Substitutions in an antibody Fv against a DUF2200 protein

A loop tyrosine, flanked by glycine and arginine, marked the site on the target, a DUF2200 domain-containing protein from Cyclobacterium qasimii. Structures and outcomes were computed rather than measured, with each substitution's effect inferred from the modelled interface.

Target: MHQVIEWLTGYDEKQQQALIASKATFETFFQQATLNPNVHLIKGLICGYRVEEITNQLTQQVRWLNKLVDELAKGKKMEKIMRVN

Starting Fv: VH: EVQLVESGGGVVQPGRSLRLSCAASGFTFSSSHMHWVRQAPGKGLEWVAVIWYDGSEKYYADSVKGRFTISRDNSKSTLYLQMNNLRAEDTAVYYCAREELLESGSESLLSQVLDYWGQGTLVTVSS VL: QSVLTQPPSVSAAPGQKVTISCSGSSSIILFYEISWYQQLPGTAPKLLIYDNSSRLSGIPDRFSGSKSGTSATLGITGLQTGDEADYYCGTALSSDEPYVFGGGTKLTVL

Structure prediction before any mutation:
Amino acid sequence: MHQVIEWLTGYDEKQQQALIASKATFETFFQQATLNPNVHLIKGLICGYRVEEITNQLTQQVRWLNKLVDELAKGKKMEKIMRVN
Amino acid sequence: EVQLVESGGGVVQPGRSLRLSCAASGFTFSSSHMHWVRQAPGKGLEWVAVIWYDGSEKYYADSVKGRFTISRDNSKSTLYLQMNNLRAEDTAVYYCAREELLESGSESLLSQVLDYWGQGTLVTVSS
Amino acid sequence: QSVLTQPPSVSAAPGQKVTISCSGSSSIILFYEISWYQQLPGTAPKLLIYDNSSRLSGIPDRFSGSKSGTSATLGITGLQTGDEADYYCGTALSSDEPYVFGGGTKLTVL
């Protein structure tokens, strides 16, 4: 879990715990993130929509997170979750 | 006024088939994903299936995969559920529901909801 | 086994307040938007709350939603006998199960 969030957002485990403890909004969470440059490679269905087709920026960022978390829960290998160019 | 009206429910024996319809009006049917949700007597809601606005994608709960087929005819604003090889555990009220994307006032996040539901049609599978 | 767990029932007197919980894994509660649905006796479900705390237009402000830790909560104040219903939480979820409901909670107003 923490590794996937770090890949996506640049937050290390301590930063992740602090954001959760402070009850940061998704807007704050993503506004302060250093998004992985390969996020455009995240594609596919999550929450009933294709993530690559979402145009609202905050919604797409949250769905990137949801997509990676779902892949981890389904046992996808970490090297497949962490997209490479 | 958004309206969803289910029909086609009835009493059937196990192993038989039934086809449900949901007539939609008051919105642009071809712009919305549509769902079937069922509720066994005295039980909770169980999501059954979704079909995308253009019919291009279909997804099913594990309990109905291979037996149920969701479909739509956008020219008639009608959603369908073909139910084959019915079992006693399929006995339920079947609802059609519209999916919508609603913006939160606090974060500008678009959330998927089931904002309009039909009144349901009862399917009873009994020997 | 529901992904979202609710108590089977809650009760309170008219005019009182009640809360209904919706529990799940931290990955679901932290990262997904929770909606709440009301089902009055003999009727179809109706959307009340979306995105954890946003009320649908026309829903009285005595209905509220919040989220903390591993659970989401529907709060109802100033209970009326007409609030007696089943309440469900729900969320859009995974690639192969796009929507899911909690098991439901029966509210009795005594």

Numbering ran sequentially along each chain, not by an antibody scheme. Binder residues are marked heavy or light; all others are the target's.

That tyrosine, Y49, lay in the L45–R50 loop, which heavy CDR-H2 covered. Heavy CDR-H3 reached across to L58, T59 and R63, while light CDR-L1 met a hydrophobic patch of I5, L65 and V69. The starting Fv was the first lead.

Variant 1. Heavy Y to H at position 59 and L to M at 101, with light F to Y at 31 and S to F at 94, made the modelled binder far less sticky. The original side chains had met L45, Y49, the hydrophobic patch and the fringe of D70, respectively. The variant had no reliable pose, so its contacts could not explain the drop.

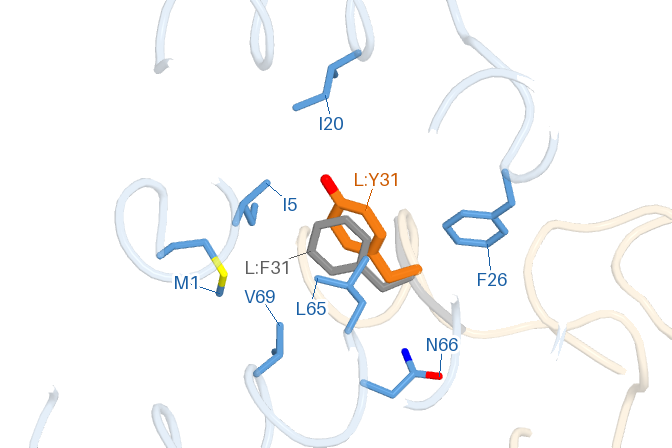
Light F to Y at position 31, overlaid on the earlier pose near I5, L65 and V69, with the old side chain gray, the new orange and target residues blue. The close-ups each come from a single predicted structure, whose polar contacts are dashed; only those that persist from model to model count as bonds in the text.

Variant 2. Heavy Y to L at position 59 with light F to Y at 31 left a large predicted binding advantage with the current lead. Docking was again uncertain. Light F31 had nestled among I5, L65 and V69, where an added hydroxyl might have lacked a partner, but that substitution was not isolated.

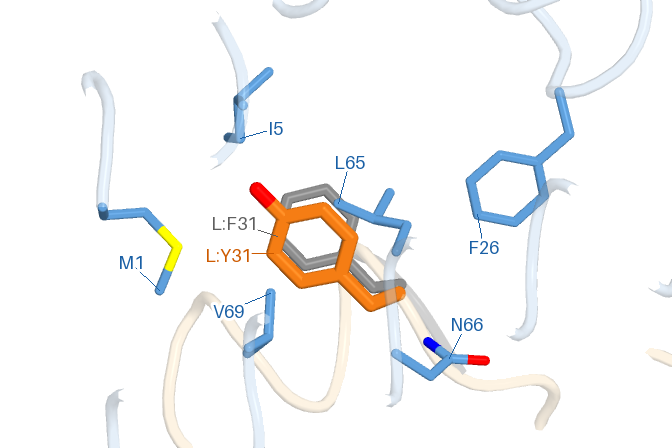
Light F to Y at position 31, overlaid on the earlier pose near I5, F26, L65 and V69.

Variant 3. Heavy W to S at position 52 and L to H at 101, with light Y to Q at 32 and S to H at 94, were predicted to reduce affinity sharply. No dependable pose emerged. Removing two aromatic rings, heavy W52 over the Y49 loop and light Y32 against C47 and N66, plausibly contributed.

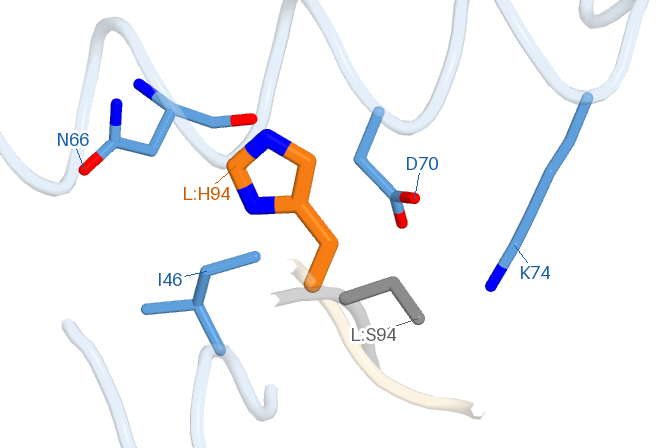
Light S to H at position 94, near I46, N66, D70 and K74.

Variant 4. Heavy L to V at position 101 and S to E at 108 rendered the binder much less sticky in the model. Heavy L101 had leaned on Y49, and the heavy S108 backbone had hydrogen-bonded to N56. Without a trustworthy pose, the cause remained open.

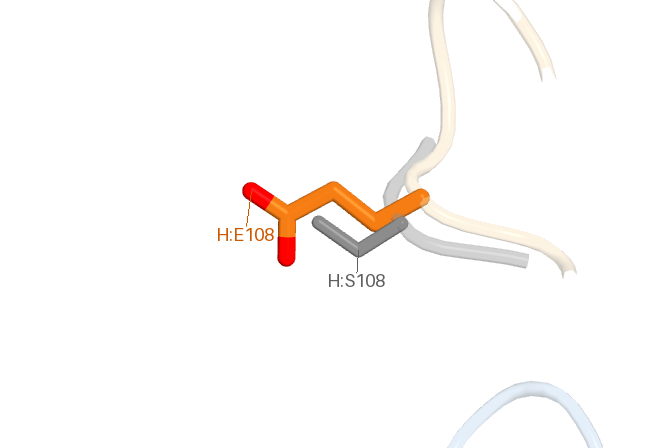
Heavy S to E at position 108, with no target residue near enough to draw.

Variant 5. Heavy E to F at position 99 with light Y to N at 32 ceded the predicted binding advantage to the current lead. Heavy F99 lost the glutamate's hydrogen bond to Y49 and found no lasting partner. Light N32 only grazed C47 and N66, which the larger ring had covered. Either loss could have mattered.

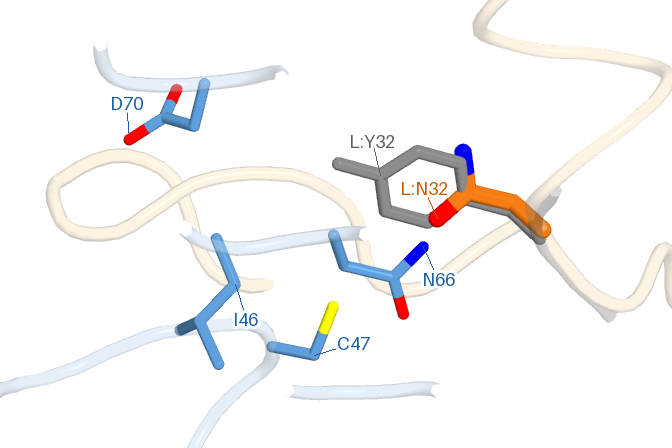
Light Y to N at position 32, near C47, N66 and D70.

Variant 6. Heavy Q to N at position 112 with light L to A at 30 was predicted to reduce affinity. Heavy Q112 had hydrogen-bonded to R63 and the C47 backbone, and light L30 had rested on I20. The shorter side chains may have fallen short of these partners, though the pose was too uncertain to tell.

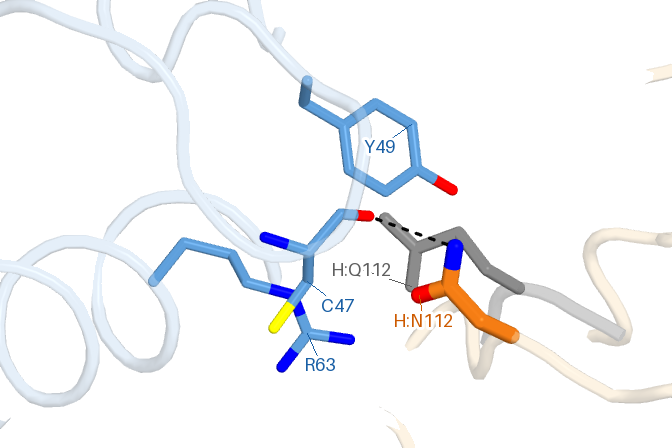
Heavy Q to N at position 112, near C47, Y49 and R63.

Variant 7. Heavy L to S at position 101 made the modelled binder stickier and was carried forward. The serine only brushed Y49, where leucine had pressed against it. Heavy E107 gained contacts with L58 and the E27 backbone, while hydrogen bonds from heavy E99 to Y49 and heavy Q112 to C47 disappeared. A small polar residue may have let CDR-H3 settle better; these mixed changes offered no clear explanation.

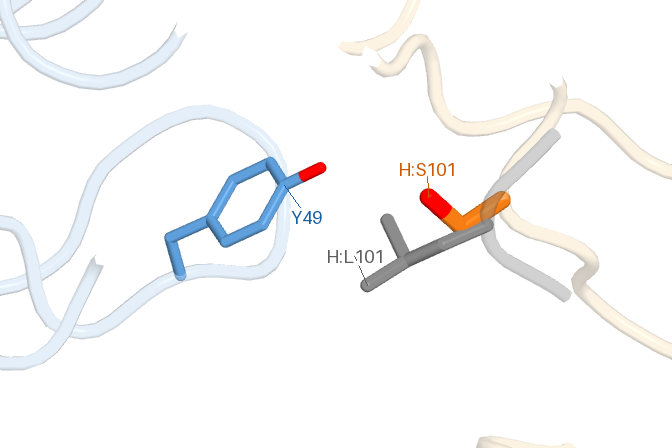
Heavy L to S at position 101, beside Y49.

Variant 8. Heavy Y to L at position 59 and L to Q at 110, with light Y to F at 32 and L to F at 93, took the predicted binding advantage, and all four entered the lead. Heavy L59 still met L45, and heavy Q110 and light F93 kept their predecessors' backbone hydrogen bonds. Light F32 traded a hydrogen bond to the N66 backbone for contact with V69. None earned individual credit, but tolerance of heavy L59 cast suspicion on light Y31 in variant 2.

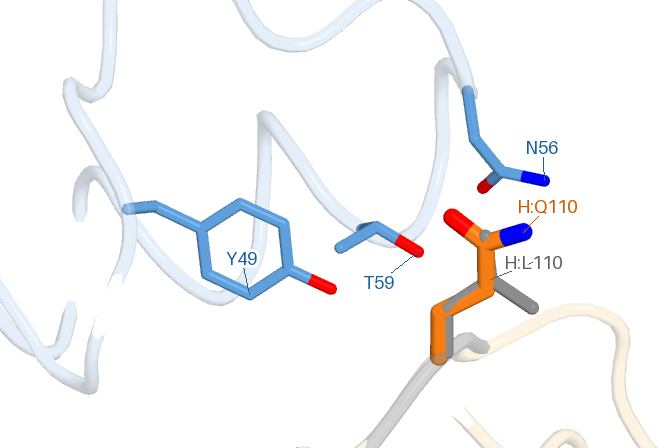
Heavy L to Q at position 110, near Y49, N56 and T59.

Variant 9. Heavy E to N at position 99, E to D at 103 and S to G at 106, with light S to N at 27, were predicted to reduce affinity. The heavy positions lost faint contacts with G48, N56 and E27, while light N27 settled against M1 and V69. Heavy E107 lost its hydrogen bonds to T25, F26 and E27, perhaps because the neighbouring glycine loosened CDR-H3.

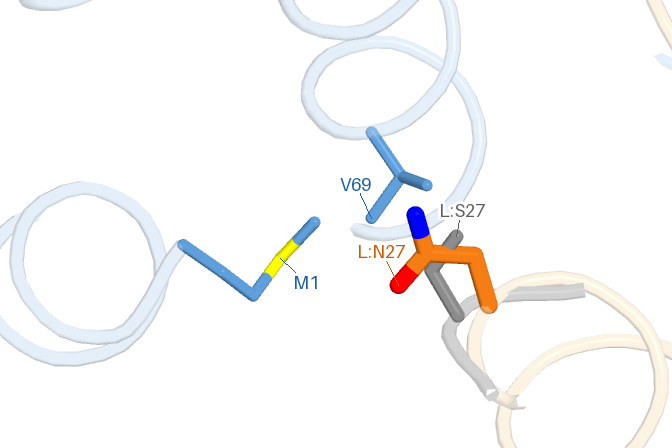
Light S to N at position 27, near M1 and V69.

Variant 10. Heavy E to N at position 99 and S to N at 111 left the modelled binder far less sticky, with no credible pose. The originals had only skimmed G48 and R63, so lost contacts explained little; a disturbed CDR-H3 shape was one possibility.

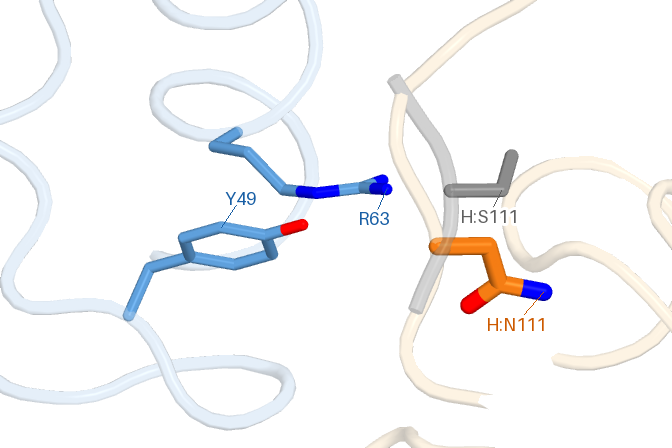
Heavy S to N at position 111, near Y49 and R63.

Variant 11. Heavy E to M at position 99 with light F to Y at 32 won the predicted binding advantage, and both were kept. The restored tyrosine gave up V69 but regained its hydrogen bond to the N66 backbone. Heavy M99 stayed marginal to G48, while heavy W52 and heavy Q112 gained contacts with that glycine. The two effects could not be separated.

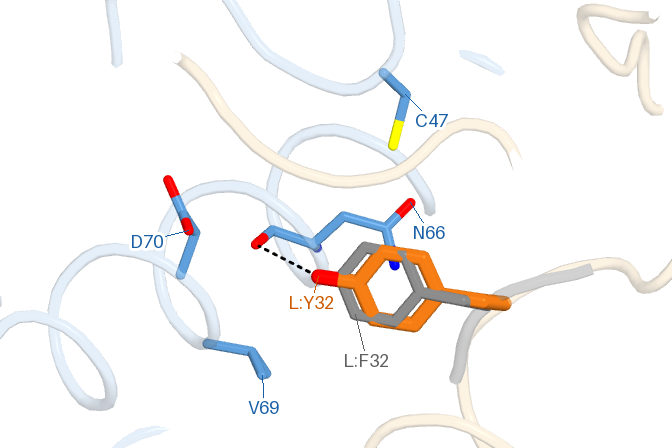
Light F to Y at position 32, near C47, N66, V69 and D70.

Variant 12. Light A to R at position 92 was predicted to reduce affinity greatly. The arginine still touched C47 but brought positive charge close to R63, and the hydrogen bonds from heavy Q112 to G48 and light Y32 to N66 vanished. Repulsion and crowding were the likely causes.

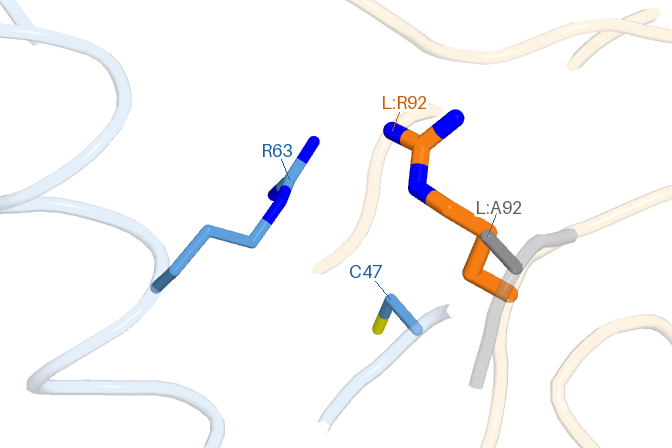
Light A to R at position 92, near C47 and R63.

Variant 13. Light F to S at position 31 made the modelled binder less sticky. The backbone hydrogen bond to N66 survived, but contact with I5, L65 and V69 did not. This single substitution suggested that the patch needed a large nonpolar partner.

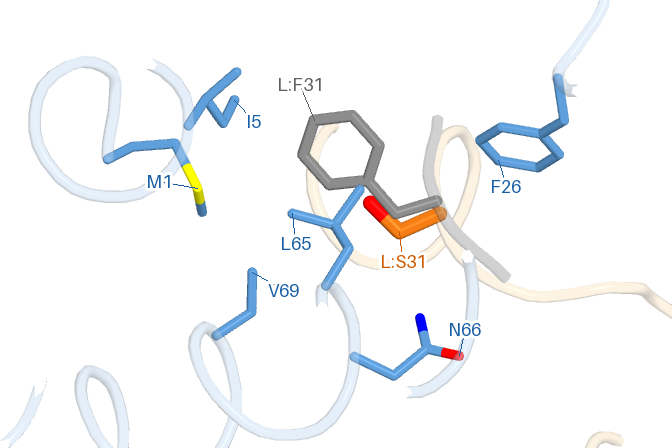
Light F to S at position 31, near I5, L65, N66 and V69.

Variant 14. Heavy H to K at position 33 and E to H at 103, with light E to D at 33 and S to W at 94, left the current lead far ahead in predicted binding. Heavy K33 lost the hydrogen bond to G48, heavy H103 lost a faint N56 contact, and the shorter light D33 lost the salt bridge to R63. Light W94 met N66 but surrendered a backbone hydrogen bond with C47. These losses probably compounded.

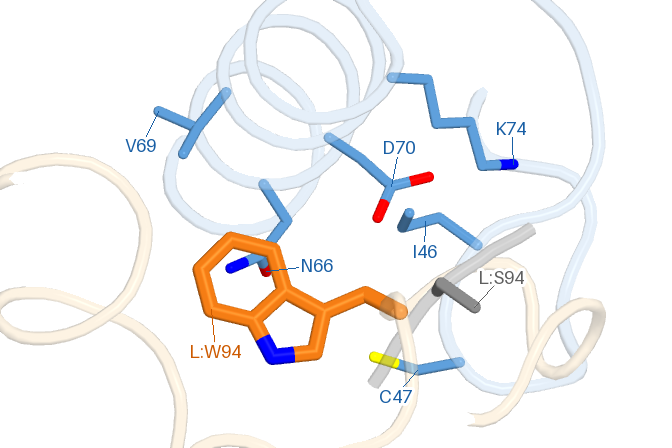
Light S to W at position 94, near C47, N66, D70 and K74.

Variant 15. Heavy W to I at position 52 and L to I at 59, with light F to Y at 31 and A to Q at 92, were predicted to reduce affinity steeply. No reliable pose remained. The originals had covered the L45–Y49 stretch and the hydrophobic patch. Light Y31 again accompanied a large drop, though never alone.

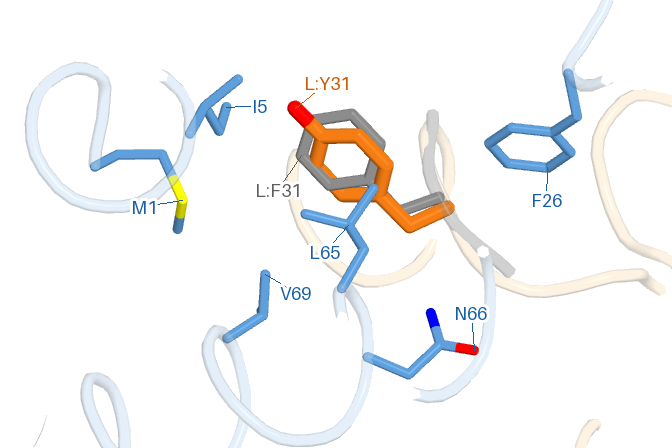
Light F to Y at position 31, overlaid on the earlier pose near I5, L65, N66 and V69.

Variant 16. Heavy W to L at position 52 rendered the binder less sticky in the model. Leucine kept L45 and reached R50 but left G48 and Y49, and heavy H33 lost its hydrogen bond to G48. A new salt bridge from heavy D54 to R50 apparently could not replace the broad indole's coverage.

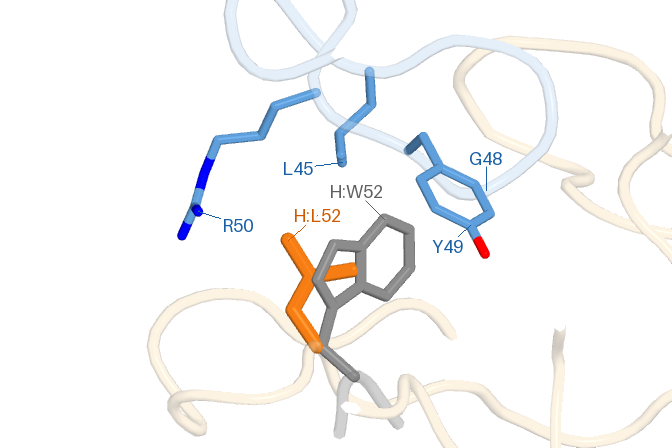
Heavy W to L at position 52, near L45, G48, Y49 and R50.

Variant 17. Light S to L at position 94 and S to A at 95 left the predicted binding advantage with the current lead. Light L94 touched D70 but lost the backbone hydrogen bond with C47. Light A95, lacking a hydroxyl, lost the side-chain hydrogen bond to D70. This polar corner seemed to suit serines.

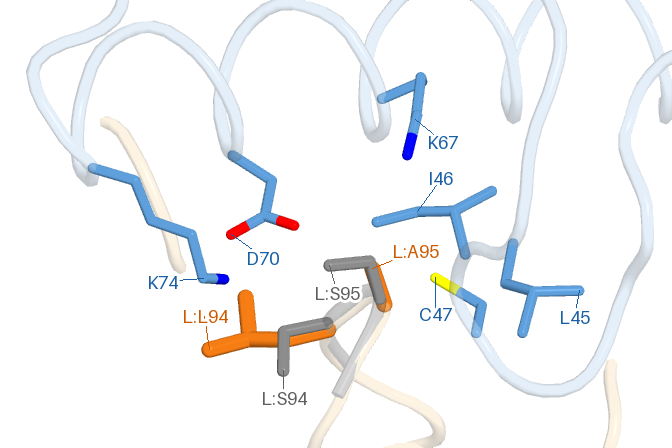
Light S to L at position 94 and S to A at 95, near L45, C47, D70 and K74.

Variant 11 was the best overall, with a confidently modelled interface and far better predicted binding than the start. It retained heavy L59, M99, S101 and Q110 and light F93.

Final Fv: VH: EVQLVESGGGVVQPGRSLRLSCAASGFTFSSSHMHWVRQAPGKGLEWVAVIWYDGSEKLYADSVKGRFTISRDNSKSTLYLQMNNLRAEDTAVYYCARMESLESGSESLQSQVLDYWGQGTLVTVSS VL: QSVLTQPPSVSAAPGQKVTISCSGSSSIILFYEISWYQQLPGTAPKLLIYDNSSRLSGIPDRFSGSKSGTSATLGITGLQTGDEADYYCGTAFSSDEPYVFGGGTKLTVL

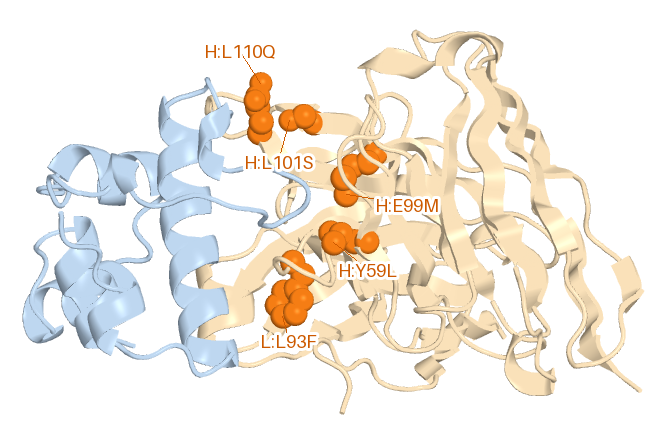
The final complex, with the target pale blue, the binder pale orange and side chains differing from the start as orange spheres.

The predictions favored two aromatic anchors: heavy W52 across L45, G48 and Y49, and light F31 on I5, L65 and V69. They also favored a small polar residue at heavy 101, where serine finally hydrogen-bonded to Y49, and a small uncharged one at light 92.

With less direct evidence, they favored heavy L109 against L58 and V62, and acidic partners for the target's basic residues: heavy E57 for R50, light E33 for R63 and light D96 for K74. Hydrogen bonds came from heavy H33 and Q112 to G48, light Y32 to N66, light S95 to D70, and the backbone of light 93 and 94 to C47.

The predictions argued against shrinking either anchor or placing positive charge beside R63 and, more tentatively, against tyrosine at light 31 or bulk at light 94.